# Side-chain changes in a minibinder against ClpC

The target is ClpC, the ATP-binding subunit of the ATP-dependent Clp protease from Hymenobacter.

Target sequence: MFSFFRKKRPTPLVFSSGLLQVISTSRIEALRLDNDFVAVPHVVLAMLREEDTTVVPALEQLLVSPLLFEYRLASEVAGIRLTNKRPSPTARLPLTIELEDMIRQSYEVAALLEAPEVEALHVLLPMLRQTDSTAALAASEFGLTHNVLVEWLRREGA

Starting binder: SPDEERARELQRQGREADEANDLERFIALMNEMFDLAVRTGTPEAKESSHDFLHAYFDLPARNQPQ

The two are predicted to dock like this:
Amino acid sequence: MFSFFRKKRPTPLVFSSGLLQVISTSRIEALRLDNDFVAVPHVVLAMLREEDTTVVPALEQLLVSPLLFEYRLASEVAGIRLTNKRPSPTARLPLTIELEDMIRQSYEVAALLEAPEVEALHVLLPMLRQTDSTAALAASEFGLTHNVLVEWLRREGA
Amino acid sequence: SPDEERARELQRQGREADEANDLERFIALMNEMFDLAVRTGTPEAKESSHDFLHAYFDLPARNQPQ
């Protein structure tokens, strides 16, 4: 009887060390691009710079050029500031609401996929689900859509 | 509610871990808060999980990454 099962997960999820590193790096990407906030493009850029993650190999298998995708994502945010003041390198940078929701949704996605941890690839799924966002539109130019990534993950996890 | 009380306790402990620069403990508390937020849907846990993320995003400013 399944009255206690809302999900198929018997054990709690944790953020993987790779995803935690991506999160740390995304602030560096924001400052590099002269932004005073952290948004979805910065997290994806951080994924692309972490060459030992599964993100770059997955994109290459999906025929998405990581270098061209980096350039495209950077062009969405480069030089944009919410304020007229340059942030200190030690200042707290606000996160966009979309980014906060995306990270939370990545935990939910990993749980639904019965993954052992929340990985960087699980963050891409909620990003691509927001089809009217600039990041998802940019990804679609390279043929990277939510359905494409879901099918890729299903084949690799089977 | 017990879930709201748990979320407040996790948030308090998270602040303590952050102030102490106890990264391992902070990450463990963040994982527990996200688990609570996803399992229960508790508004307090959801809000606090975003607070944890914000603090984690700022860690490179205090401790330079490799």

All structures here were predicted, and every verdict on binding was computed from them rather than measured.

## The binder's helices and tail

The first mutant, N31I/A61Q, came out far behind the starting design in the prediction. N31, on binder helix 2, had rested against target V14 and hydrogen-bonded to the backbone of F15, while A61 on helix 3 had touched target T90. The mutant could not be placed reliably. Isoleucine has no side-chain group for hydrogen bonding, a plausible cause, but the two changes were not separated.

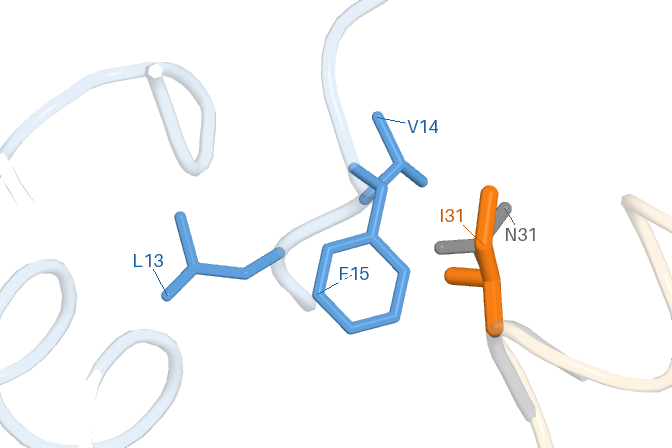
N31I laid onto the earlier pose near target L13, V14 and F15, with the old side chain gray, the new one orange and target residues blue. The close-ups each come from a single predicted structure, whose polar contacts are dashed; only those that persist from model to model count as bonds in the text.

With Q64E, predicted binding was essentially unchanged. Neither side chain made steady contact from this loop position, so the added charge apparently had little to act on. The starting design remained the template.

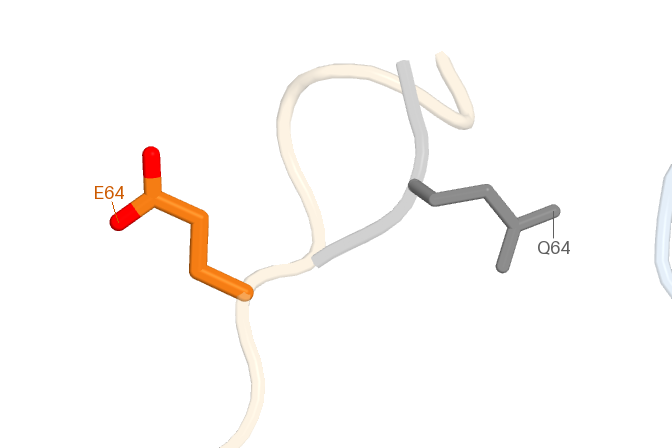
Q64E, with the old binder laid onto the new pose and no target residue close enough to draw.

L53E sharply reduced predicted binding and was dropped. The helix 3 leucine had lain against target I103, and the glutamate version had no dependable pose. Burying a carboxylate against a hydrophobic surface is costly, and the nearby target E100 may have added repulsion.

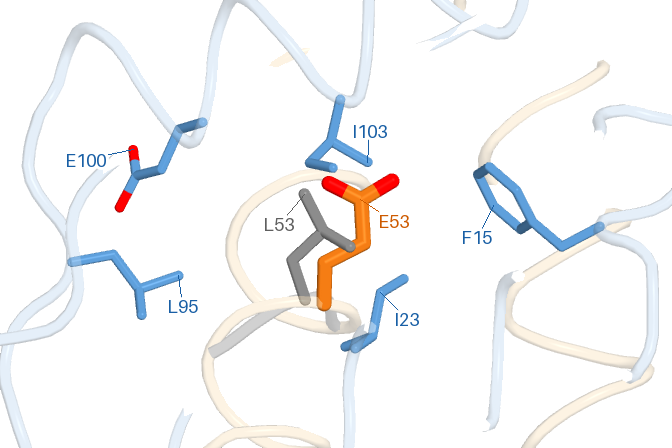
L53E laid onto the earlier pose among target F15, I23, L95, E100 and I103.

## Contacts around target Y107, L95 and F15

The modelled interface improved greatly with V38F/H54N, which became the template. On helix 2, V38 had touched target Y107 and E108, and the larger phenylalanine also reached A111. On helix 3, H54 had hydrogen-bonded to target R92 and lain against R92, P94 and L95. Asparagine kept the L95 contact and bonded instead to its backbone and to E100, as suits a compact amide that can both donate and accept. Binder H50 also gained a hydrogen bond to target R104. Either change, or both, could account for the gain.

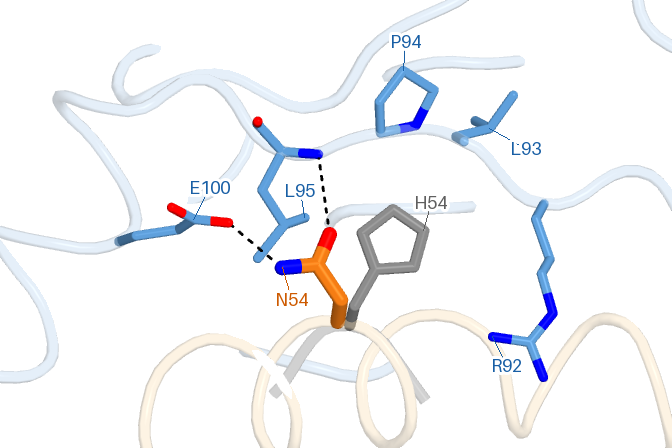
H54N beside target R92, L93, P94, L95 and E100.

Predicted affinity increased with N31Q, and the change was kept. Glutamine preserved the V14 contact and the hydrogen bond to the target's F15 backbone, and now also nestled against F15. Its extra methylene probably added packing without sacrificing the amide. Elsewhere, binder E32 met target P12, D35 bonded to Y107 and L53 reached L95, although binder D58 lost its salt bridge to R27.

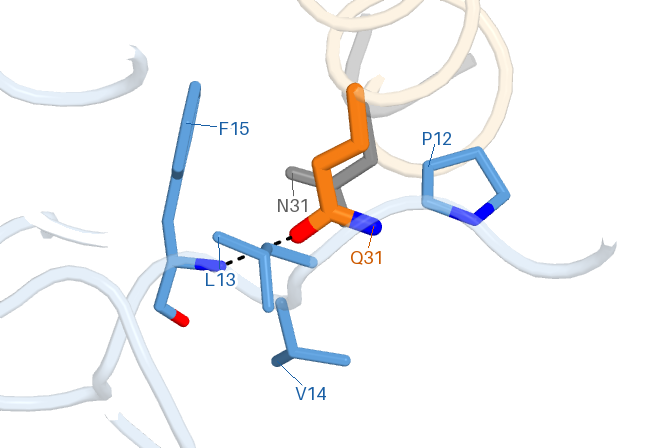
N31Q alongside target P12, L13, V14 and F15.

F57V came out ahead in the prediction and was carried forward. The helix 3 phenylalanine had contacted target I23, V38 and L95, whereas valine sat against R27 and L95. Binder L53 took over contact with I23, the Q31 backbone bonded to target Y107, and D35 switched its bond from Y107 to the target's L13 backbone. A smaller hydrophobic group may have let the helices settle more comfortably.

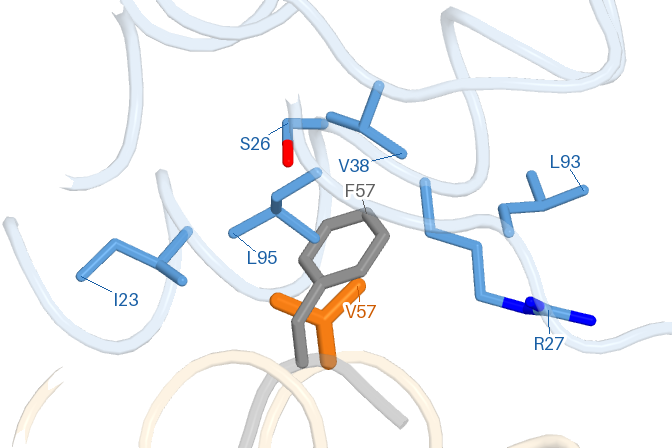
F57V with target I23, S26, R27, V38, L93 and L95.

For Q31L/Y56R, the modelled interface deteriorated severely, and the template stayed. No trustworthy pose emerged. Leucine removed the amide that faced the target's F15 backbone. Arginine put a charge where Y56, on helix 3, had covered target L20, I23 and S24 and bonded to the L20 backbone. The result echoed the mutant containing N31I, but neither isolated position 31.

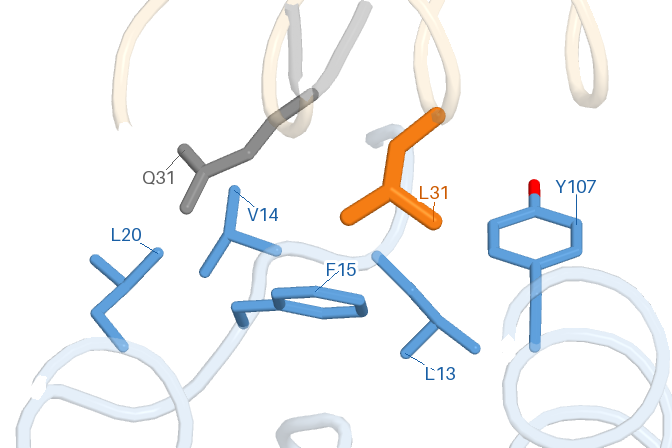
Q31L near target L13, V14, F15, L20 and Y107.

## Along the face of binder helix 2

D35G/F38Q left predicted binding about where it was and was not adopted. Glycine gave up the aspartate's contact with target P12 and its bond to the L13 backbone, only grazing Y107. Glutamine still lay against Y107 and E108 but fell short of A111. Neither the aspartate nor the aromatic ring appeared essential, though opposing effects could have cancelled.

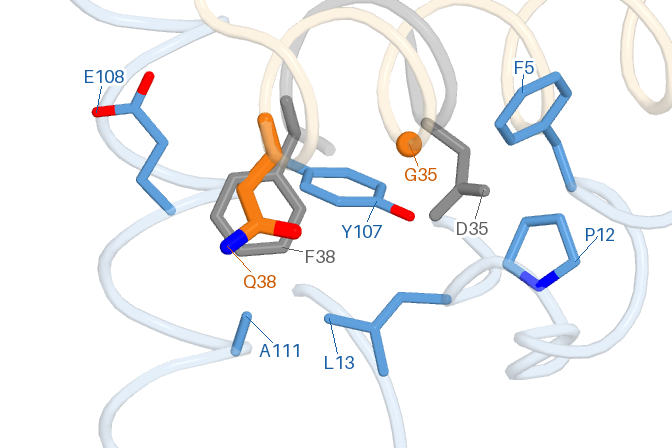
D35G and F38Q with target F5, P12, L13, Y107, E108 and A111.

Predicted affinity decreased with F34L, so phenylalanine stayed. Its ring had spanned target F15, I103, R104 and Y107, while leucine reached only F15 and Y107. Binder L53 also lost target I23, and new contacts from N54 to R92 and L93 did not compensate. The site seems to need the breadth of a ring as well as hydrophobicity.

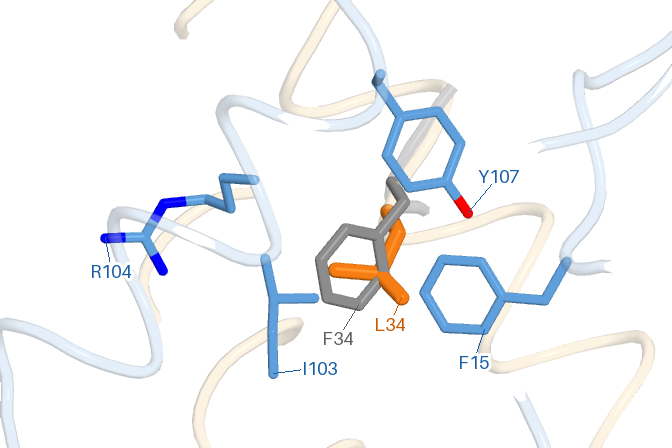
F34L among target F15, I103, R104 and Y107.

F38Y made no real difference to predicted binding and was set aside. Tyrosine covered the same target residues, Y107, E108 and A111, and its hydroxyl gained no hydrogen bond. Binder D35 swapped its bond from the L13 backbone to Y107, and the Q31 backbone let go of Y107.

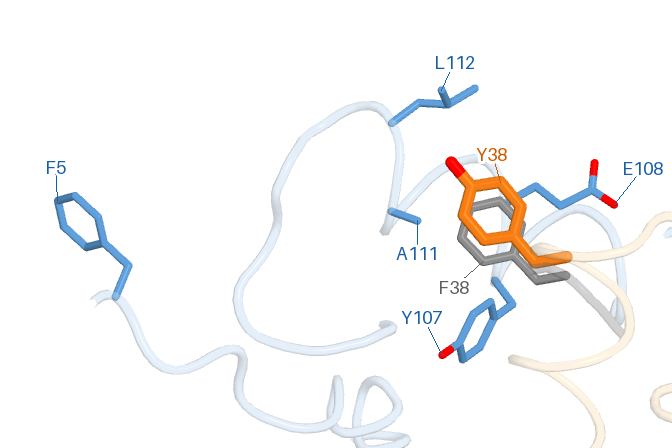
F38Y beside target F5, Y107, E108, A111 and L112.

The I27F mutant fell behind in the prediction and was discarded. Isoleucine had touched target L20, and phenylalanine reached both L20 and F15. However, binder Q31 lost its packing against F15, suggesting that the ring crowded a useful neighbor.

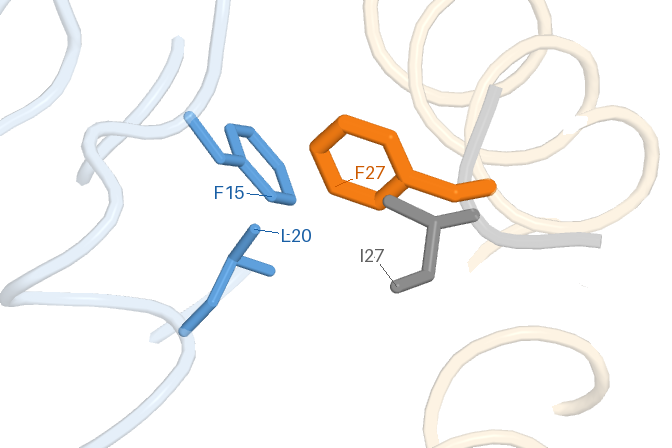
I27F next to target F15 and L20.

## The acidic patch and the interface margins

Predicted binding was reduced by H50Y/N54R, and neither change was kept. On helix 3, H50 had contacted and hydrogen-bonded to target E100 and R104. Tyrosine kept touching both but bonded to D101 and R104. Arginine formed a salt bridge with E100, yet lost the asparagine's contact and backbone bond with L95. An exposed salt bridge may be a poor trade for that close fit, though the tyrosine could also have been responsible.

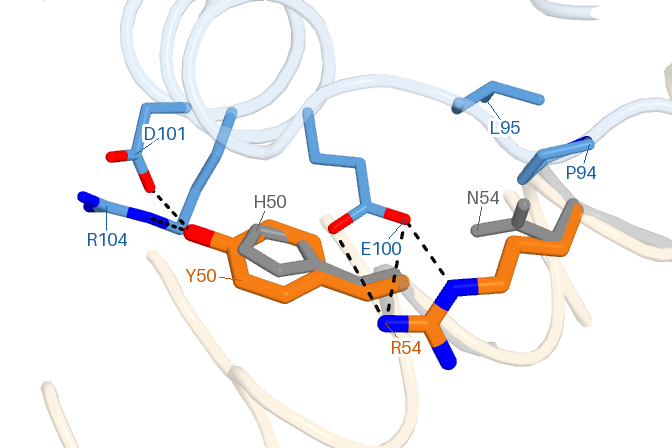
H50Y and N54R with target P94, L95, E100, D101 and R104.

R39E left predicted affinity much the same, and the template was retained. This helix 2 arginine had no steady partner, and glutamate only brushed target K8, probably too loosely for the opposite charges to matter.

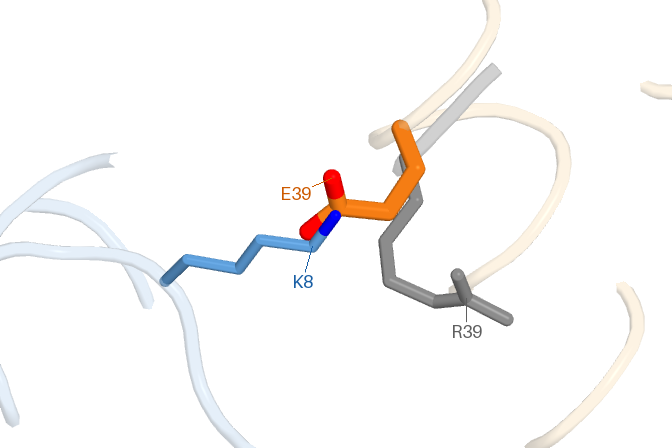
R39E near target K8.

F38M finished level with the template in the prediction and was not taken forward. Flexible methionine covered target Y107, E108 and A111 just as the ring had, though binder D35 lost its bond to the L13 backbone. Together with the tyrosine and glutamine mutants, this suggested that various fairly long side chains can serve here.

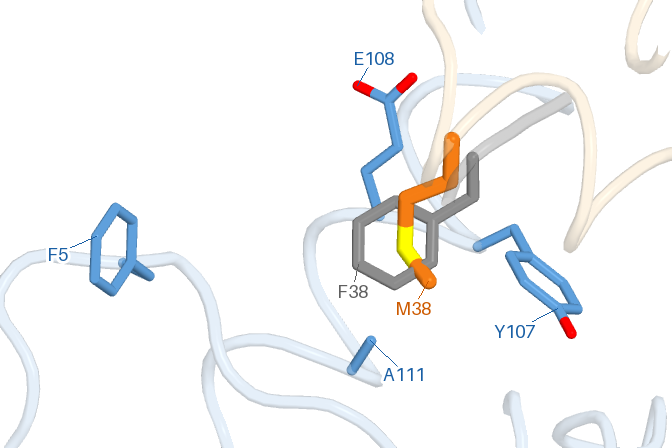
F38M beside target F5, Y107, E108 and A111.

With A7L/P60A, the modelled interface improved, giving a new template. Position 7, on helix 1, made no steady target contact before or after, and position 60, on helix 3, only skimmed target S24 either way. Binder A61 lost target T90, and the hydrogen bonds of Q31 and D35 shifted as they had in neutral mutants, so the contacts do not explain the gain. Replacing proline may have regularized helix 3, or leucine may have firmed up the fold.

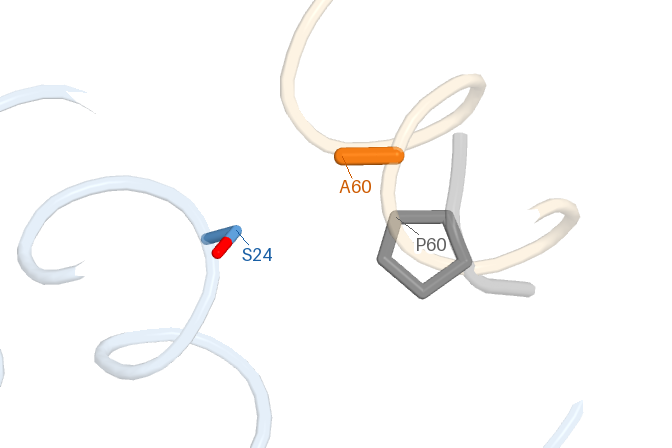
P60A near target S24, with the old binder laid onto the new pose.

E32R/A37P decreased predicted affinity and was rejected. Binder E32 had rested against target P12 and A37 had just reached R104, but neither replacement held a steady contact. Along the same helix, Q31 lost packing with target F15, F34 with I103 and F38 with Y107. That pattern would fit proline distorting helix 2, although the arginine's share is unknown.

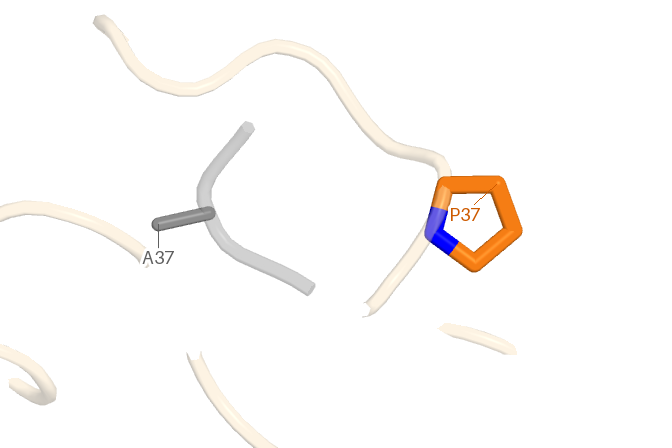
A37P, with the old binder laid onto the new pose and no target residue close enough to draw.

## The whole interface

The best design carried A7L/N31Q/V38F/H54N/F57V/P60A. It came out far ahead of the start in the prediction, with a confidently modelled interface.

Final binder: SPDEERLRELQRQGREADEANDLERFIALMQEMFDLAFRTGTPEAKESSHDFLNAYVDLAARNQPQ

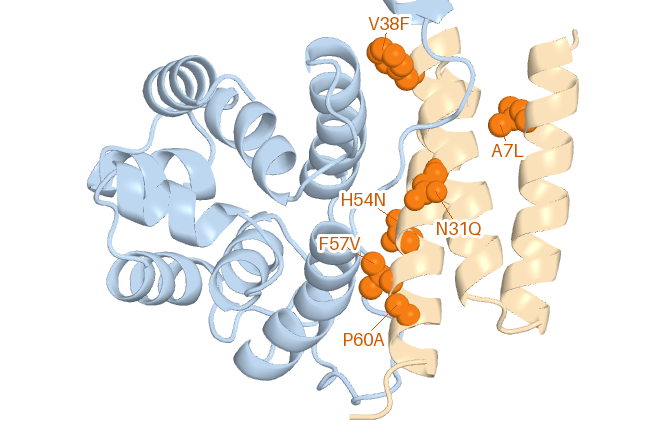
The final complex, with the target pale blue, the binder pale orange and side chains that differ from the start as orange spheres.

The predictions favor a hydrophobic center built from binder helices 2 and 3. F34 supplies a broad ring across target F15, I103, R104 and Y107, and L53 an aliphatic side chain against I23, L95 and I103. Beside them, moderate size is preferred, with isoleucine at 27 and valine at 57 each beating phenylalanine. M30 against target F15 and Y56 against L20 and I23 extend this surface, though neither was varied alone.

Around that center, the models favor neutral polar groups that reach the target's backbone: glutamine at 31 for F15 and, on less direct evidence, asparagine at 54 for L95, with H50 bonding to E100 and R104. Position 38 accepts phenylalanine, tyrosine or methionine over target Y107, E108 and A111, and the charge changes at 39 and 64 mattered little.

The predictions argue most directly against an acid at 53, a smaller side chain at 34 and a ring at 27. From paired changes only, they also caution against an aliphatic residue at 31, arginine at 54 or 56, and proline within helix 2.